The starting design, a helical minibinder of 68 residues, had no well-defined seat on its target, the bacterial leucyl/phenylalanyl-tRNA--protein transferase. All structures and outcomes described here were predicted by computation, and none was checked at the bench.

Target sequence: MTDRLSAQLLLAGYAQGIFPMAESRETLELHWFDPPHRGIVPLDKFHISRSLAKEIRREDFTITINRAFRGVVECCANREETWINGALFDLYDELHAAGFAQSVEVWDGPRLTGGLFGITMGGAFCGESMFSARRSGSKIAIAYTVDRLRQAGFVLFDTQYITPHLATLGGIEVTRMEYRTRLAAALYLDAEFTAPQIPTAQLLLQRMTQTS

Starting binder: MRERFESLSKEEQEVLIEIGKIAAKGNAEELIKFAQEYPMSDETRDRALRFYINNLKGFVEFIEEYLQ

Computed backbone of the complex, before any changes:
């Protein structure tokens, strides 16, 4: 009996530059997408607005990684128009257990108030989804993720598509050909998502506002 | 990687060589189609794909050199 979509097959697709999505929250059917333009966050040109920097400087949140992976995925899937379905939950959990999927959590005490998760392969981070349940929760998660990717030696932060939200943070589109060139280069690297320490807000802001 | 590759069955090696050829062309749809549709046992499919995923760094280059 063959599993039509396995964790290994999913990673093989990502390694080739395609990604899956479900058409609706209730379908078990997944479709592979290979868009002519791909969204990325340039790690060397990530933008933190003055208001975001002020939010981060307050440091009224706690950052963790991989503390609540399933919880982050569930929060991301809790939207009516999500592409994340039940089949993907199980696959993401398997990838996480195998070290190929990571999460970043933003906490207010015990409450999960923001986060994101994605797939890691070599020096590539394929950001899958994010959520916010506090002011700037997803932007805080992205900022700490970008810092971690830089410190860990990643070279590609894939977002599949660009959104107005991601554009405010420096997100751009690249052609399919350019994306695949960057992906191939990233796959030759040996970056370790879990290796860096979580910075203080002061250190993060120093790194982010002084890179330009 | 060569020692790990050579420890695989001949069938597994043949599947991985094809995966490497397809990956070298950059044809993602063809790779997925091959992995799902090529006649092989579930065990061969699982082991070949696990090898590919666990050795992504330099895999295509390895296959190209192996075939010289």
């Amino acid at each position: 009996m063959t599993d039509r979509l396995s964790a290994q097959l999913l990673l093989a697709g990502y390694a080739q530059g395609i990604f899956p999505m479900a058409e609706s929250r209730e379908t078990l059917e997944l479709h592979w997408f290979d868009p002519p333009h791909r969204g990325i966050v340039p790690l060397d040109k990530f933008h933190i607005s003055r208001s975001l920097a002020k939010e981060i400087r307050r440091e009224d949140f706690t950052i963790t990684i991989n503390r609540a992976f399933r919880g982050v995925v569930e929060c991301c899937a809790n939207r009516e128009e999500t592409w994340i379905n039940g089949a993907l939950f199980d696959l993401y959990d398997e990838l996480h257990a195998a070290g190929f999927a990571q999460s970043v959590e933003v906490w207010d005490g015990p409450r999960l108030t923001g986060g994101l998760f994605g797939i890691t392969m070599g020096g590539a981070f394929c950001g899958e989804s994010m959520f916010s349940a506090r002011r700037s929760g997803s932007k805080i998660a992205i900022a700490y993720t970008v810092d971690r990717l830089r410190q860990a030696g990643f070279v590609l932060f894939d977002t599949q598509y660009i959104t107005p939200h991601l554009a405010t943070l420096g997100g751009i589109e690249v052609t399919r050909m350019e994306y695949r060139t960057r992906l191939a280069a990233a796959l030759y690297l040996d970056a370790e998502f879990t290796a860096p320490q979580i910075p203080t807000a002061q250190l993060l802001l120093q790194r982010m506002t002084q890179t330009s | 990687m060569r020692e790990r590759f050579e420890s695989l069955s001949k069938e597994e090696q043949e599947v991985l060589i094809e995966i490497g050829k397809i990956a070298a062309k950059g044809n993602a749809e063809e790779l997925i189609k091959f992995a799902q549709e090529y006649p092989m046992s579930d065990e061969t499919r699982d082991r070949a794909l696990r090898f590919y995923i666990n050795n992504l760094k330099g895999f295509v280059e390895f296959i190209e050199e192996y075939l010289q």

Each variant made one swap in the running best, which at first was the starting design.

## Position 52

Modelling suggested that swapping tyrosine 52 to serine loosened binding. The swap removed an aromatic ring from the binder's fourth helix, but neither version could be placed reliably, so no contact explained the loss.

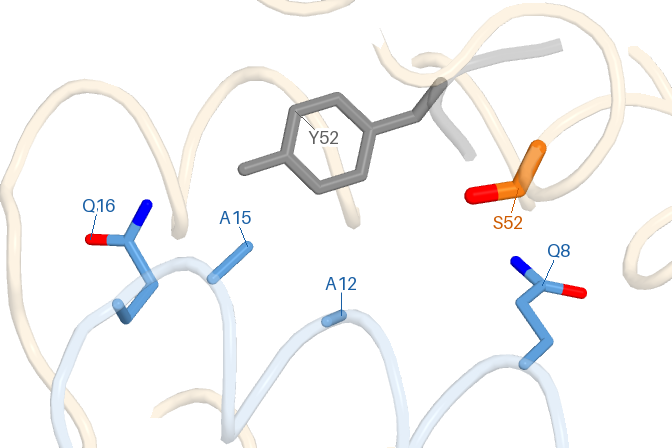
Tyrosine 52 to serine near target Gln8, Ala12, Ala15 and Gln16, with the old side chain gray, the new one orange and target residues blue. Throughout, dashed lines are the polar contacts of just the one model drawn; the text goes by what most predictions agree on, which may be fewer bonds.

## Position 54

For asparagine 54 to leucine, the computed verdict was neutral. Placement stayed uncertain with either a polar or a hydrophobic side chain at this fourth-helix site, and the starting design was retained.

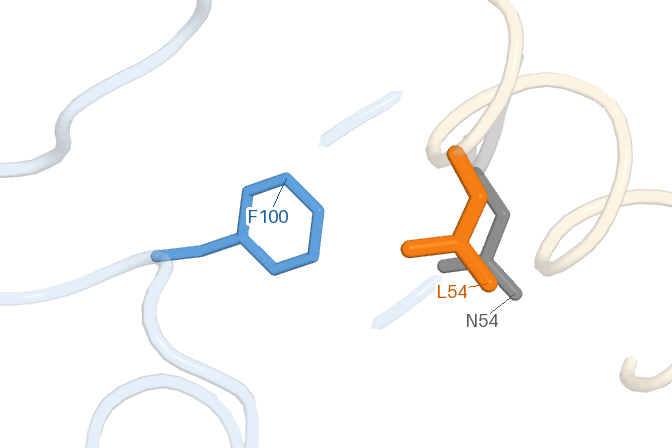
Asparagine 54 to leucine, with target Phe100.

## Position 49

Changing leucine 49 to tyrosine was predicted to hinder binding. The fourth helix took on a larger, more polar side chain, but there was still no dependable interface from which to read a cause.

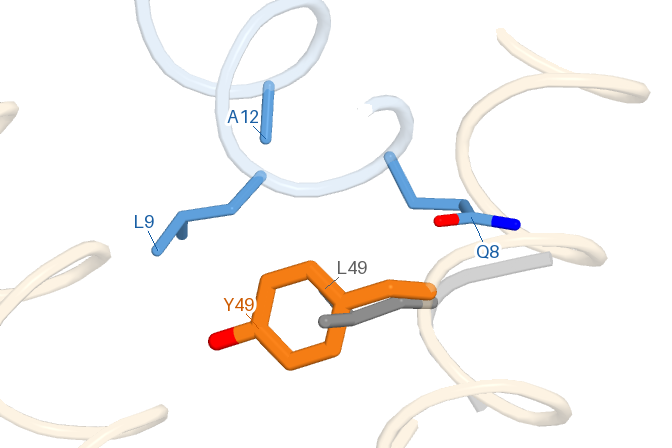
Leucine 49 to tyrosine, with target Gln8, Leu9 and Ala12.

## Position 50

In the modelled complex, arginine 50 to serine tightened binding. The previously unsettled binder now took a defined position, with Ser50 on its fourth helix hydrogen-bonding to target Gln8. A short hydroxyl side chain probably fitted where the long, charged arginine could not. This variant became the running best.

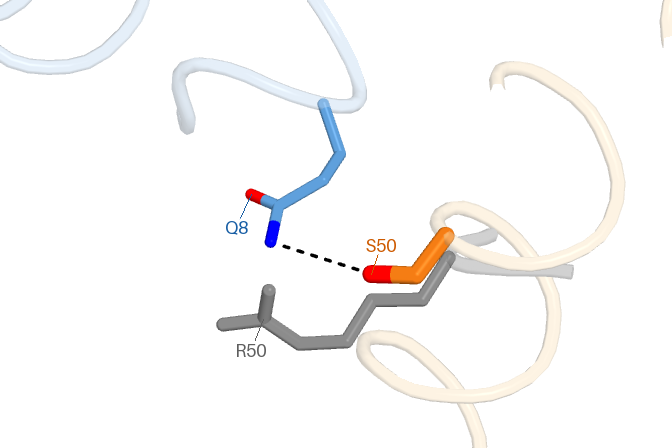
Arginine 50 to serine, with target Gln8.

## Position 26

Glycine 26 to methionine came out as a predicted gain. The loop glycine had only grazed target Gln16 and Arg180, whereas methionine packed against both, and binder Leu31 gained contact with target Ala12. The flexible, nonpolar side chain plausibly lay along the carbon stems of those polar residues. Met26 was carried forward with Ser50.

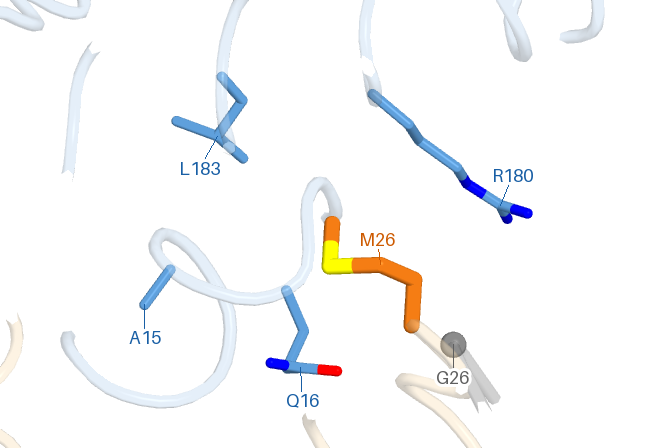
Glycine 26 to methionine, with target Ala15, Gln16, Arg180 and Leu183.

## Position 31

Swapping leucine 31 to serine was expected to hinder binding. From the third helix, leucine had rested against target Ala12 and Gln16, while serine offered only a hydrogen bond to Gln16. That apparently did not repay the lost nonpolar packing, even with binder Tyr52 newly meeting target Ala15.

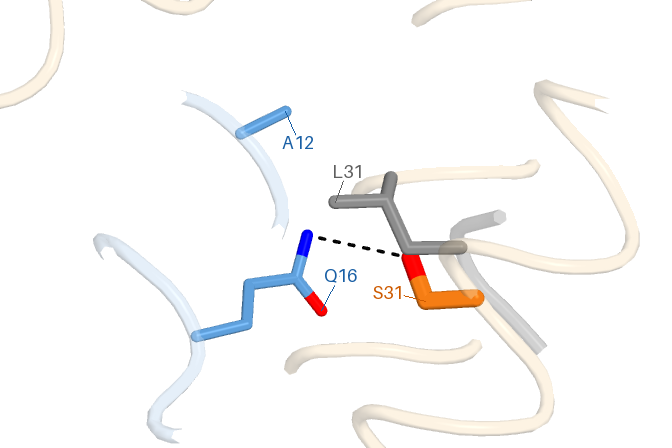
Leucine 31 to serine, with target Ala12 and Gln16.

## Position 53

The model suggested that isoleucine 53 to tryptophan greatly loosened binding. Isoleucine, on the fourth helix, had nestled among target Gln8, Leu11 and Ala12, and with tryptophan the binder lost its defined placement. The indole was probably too bulky to sit so close to the target helix.

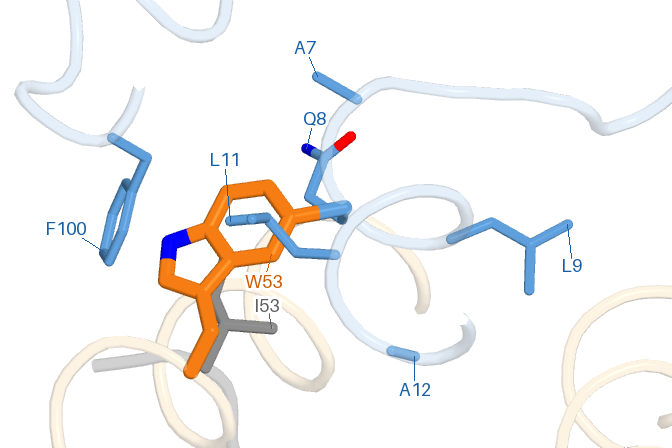
Isoleucine 53 to tryptophan, with target residues including Gln8, Leu11, Ala12 and Phe100.

## Position 35

The computed verdict on alanine 35 to arginine was a large loss. This third-helix alanine had just brushed target Leu9, and the variant could not be seated reliably. A long, charged side chain was presumably hard to accommodate beside that leucine.

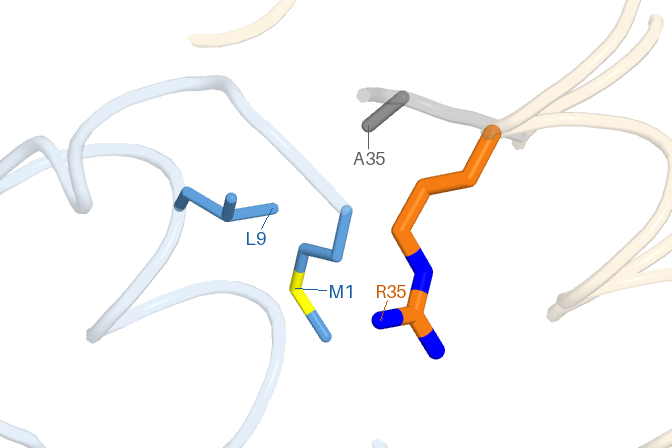
Alanine 35 to arginine, laid onto the earlier design's pose, with target Met1 and Leu9.

## Position 54 again

Asparagine 54 to methionine was predicted to hinder binding. Methionine packed against target Phe100, which asparagine had scarcely reached. The added contact looked chemically reasonable and left the loss unexplained.

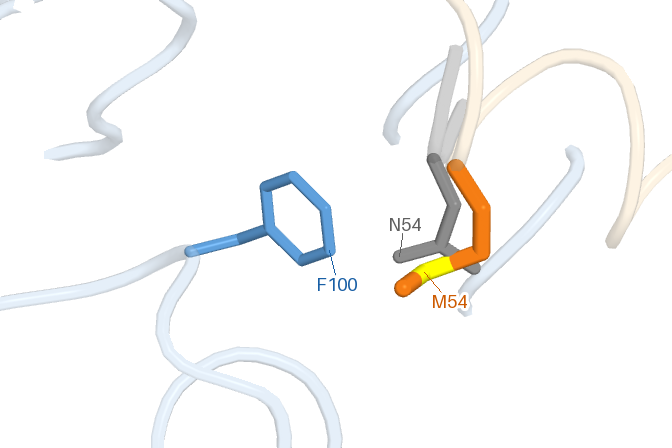
Asparagine 54 to methionine, with target Phe100.

## Position 36

As modelled, glutamine 36 to glutamate left binding about the same. Glutamine, on the third helix, had leaned on target Leu9, while glutamate found no lasting partner. Binder Ile32 also lost Leu9, and Ser50 lost its hydrogen bond to target Gln8. In exchange, binder Met26 and Ala35 packed against target Ala184 and Leu9 respectively, and binder Asp42 formed a salt bridge with target Arg4. These shifts seemed to cancel, and the swap was not kept.

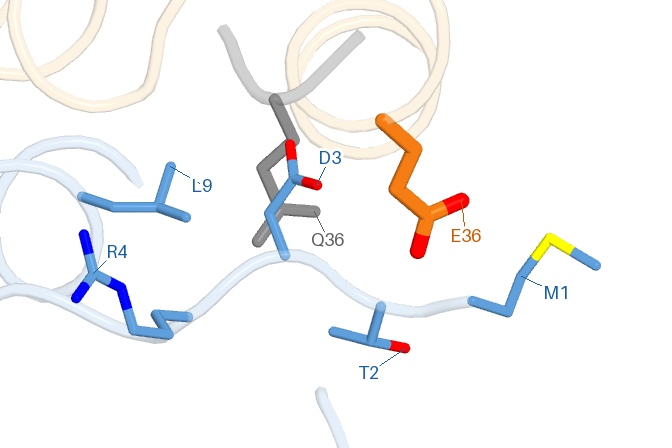
Glutamine 36 to glutamate, with target Met1, Thr2, Asp3, Arg4 and Leu9.

## Position 53 again

Isoleucine 53 to leucine came out as a large predicted loss. The fit against target Gln8, Leu11 and Ala12 gave way to an uncertain placement. Since leucine matches isoleucine in size but branches farther from the backbone, this site appeared sensitive to shape as well as bulk.

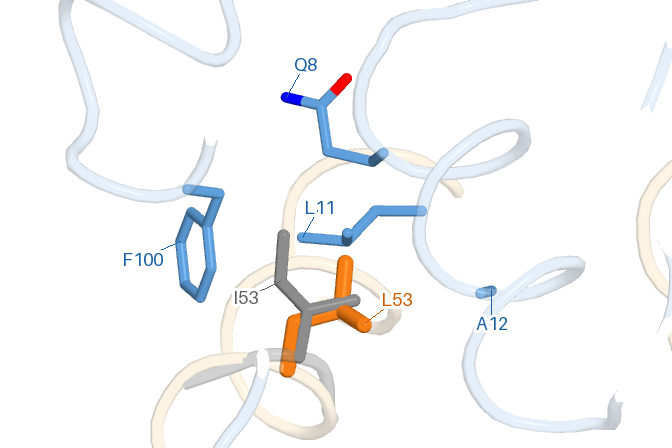
Isoleucine 53 to leucine, with target Gln8, Leu11, Ala12 and Phe100.

## Position 27

Changing asparagine 27 to leucine was expected to hinder binding severely. The loop asparagine had only skimmed target Gln16, yet the variant had no settled position. So slight a contact did not explain the result, though asparagine may have supported a loop conformation that suits leucine poorly.

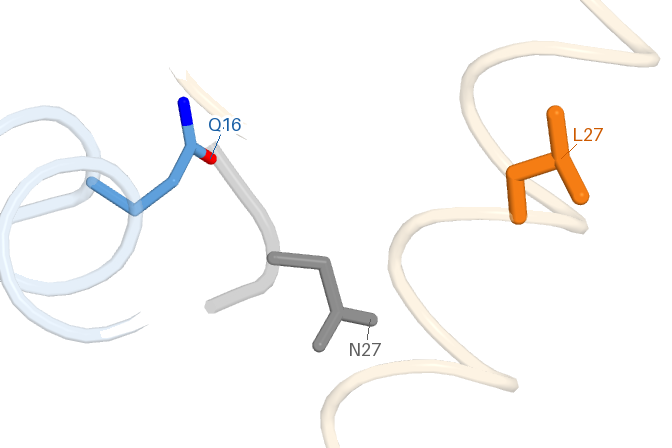
Asparagine 27 to leucine, laid onto the earlier design's pose, with target Gln16.

## Position 50 again

Modelling indicated that serine 50 to tyrosine loosened binding sharply. Serine had hydrogen-bonded to target Gln8, whereas tyrosine, despite its own hydroxyl, left the binder without a clear seat. Arginine had done likewise, suggesting little room for a large side chain.

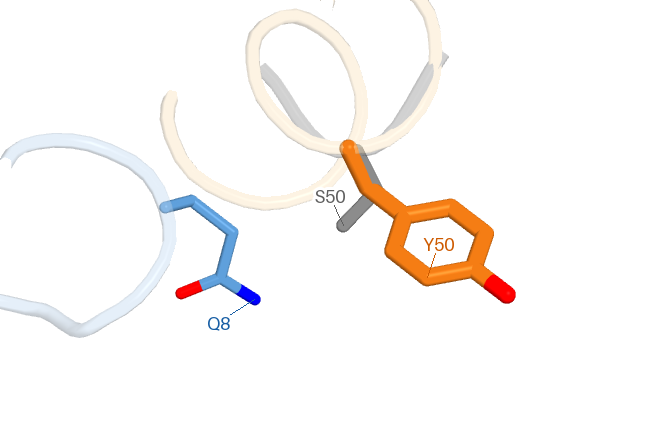
Serine 50 to tyrosine, with target Gln8.

## Position 31 again

For leucine 31 to threonine, the computed verdict was a large loss. Threonine kept the packing against target Gln16, but both it and binder Ile53 lost target Ala12. Binder Ile32 instead met target Ala12 and Gly13, and Met26 gained a backbone hydrogen bond to target Arg180. Like serine, threonine seemed too short and polar to cover Ala12 as leucine had.

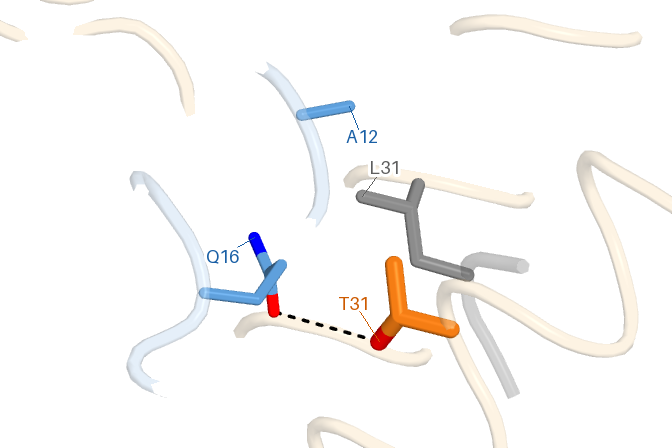
Leucine 31 to threonine, with target Ala12 and Gln16.

## Position 37

Glutamate 37 to isoleucine was predicted to hinder binding. Neither residue held a lasting target contact, and binder Met26 gained a backbone hydrogen bond to target Arg180, so the interface offered no explanation. Isoleucine may simply have suited this part of the third helix less well.

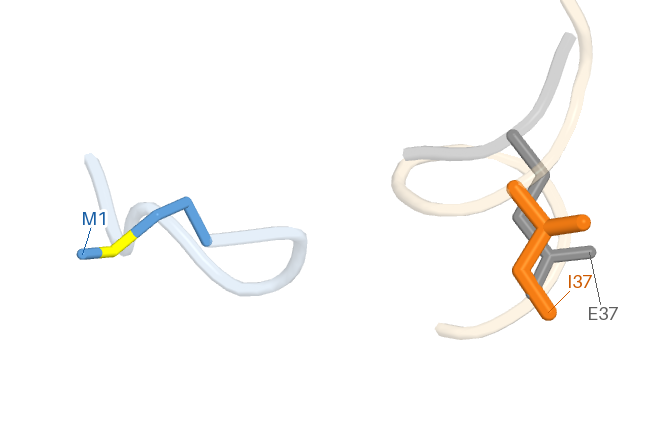
Glutamate 37 to isoleucine, with target Met1.

## Position 28

The modelled complex suggested that alanine 28 to glycine greatly tightened binding. Alanine, in the third helix, had pressed against target Gln16 and Ile18, which glycine touched only lightly. Binder Met26 now reached target Leu183 and Ala184, and binder Tyr52 met target Ala15, although Gln36 lost target Leu9. Removing the methyl group may have let the surrounding residues settle closer. This variant became the running best.

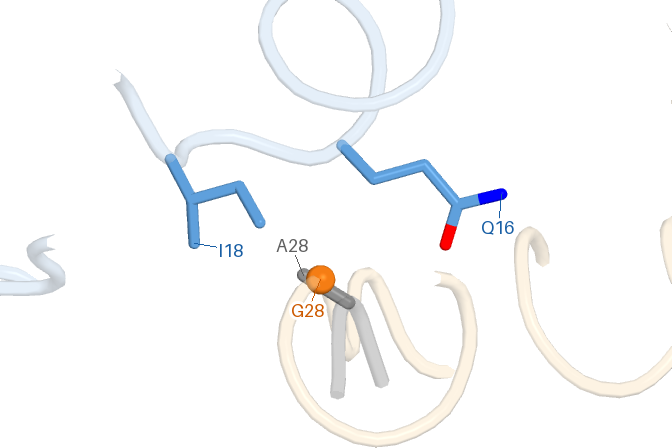
Alanine 28 to glycine, with target Gln16 and Ile18.

## Position 26 again

Methionine 26 to asparagine came out as a predicted loss. The backbone hydrogen bond to target Arg180 survived, but the packing against target Gln16, Arg180, Leu183 and Ala184 did not. Binder Leu31 and Tyr52 also lost target Ala12 and Ala15 respectively, while Gln36 regained target Leu9 and binder Asp46 hydrogen-bonded to target Gln8. Together with the earlier glycine, this pointed to the value of methionine's nonpolar reach.

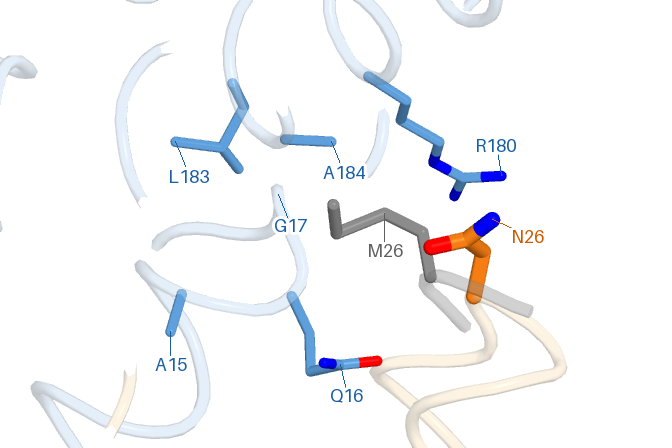
Methionine 26 to asparagine, with target residues including Gln16, Arg180, Leu183 and Ala184.

## The resulting interface

The best design overall combined arginine 50 to serine, glycine 26 to methionine and alanine 28 to glycine. Its predicted binding was far better than the start's, and its modelled interface was well defined.

Final binder: MRERFESLSKEEQEVLIEIGKIAAKMNGEELIKFAQEYPMSDETRDRALSFYINNLKGFVEFIEEYLQ

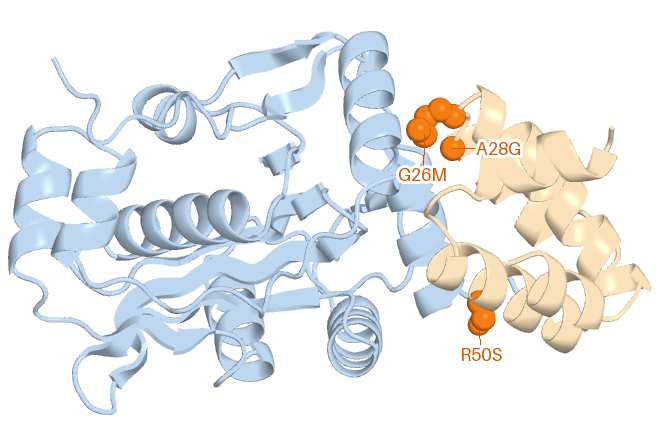
The whole final complex, with the target pale blue, the binder pale orange and side chains that differ from the start as orange spheres.

The predictions favored a binder that closely covered the target helix from Gln8 to Gln16. At the center they preferred isoleucine at binder position 53, against target Gln8, Leu11 and Ala12, and leucine at 31, against Ala12 and Gln16. They also favored a long, nonpolar methionine at 26, spanning target Gln16 and the helix bearing Arg180, a small serine at 50 bonding to Gln8, and glycine at 28.

Around these, binder Ile32, Ala35 and Leu49 gave target Leu9 nonpolar cover, and aromatic Tyr52 lay on target Ala12 and Ala15 while hydrogen-bonding to Gln16. Binder Gln36 hydrogen-bonded to target Asp3. Leu56 met target Ala15 and Met121, and Lys57 formed a salt bridge with target Asp190, though neither of those two binder residues was varied.

The predictions argued against bulky side chains at binder positions 35 and 50, short polar ones at 26 and 31, a different shape at 53, and leucine in place of the loop's Asn27. Added hydrophobicity at 37 or 54 brought no predicted benefit, so nonpolar side chains appeared to be favored only where their size and shape matched the target surface.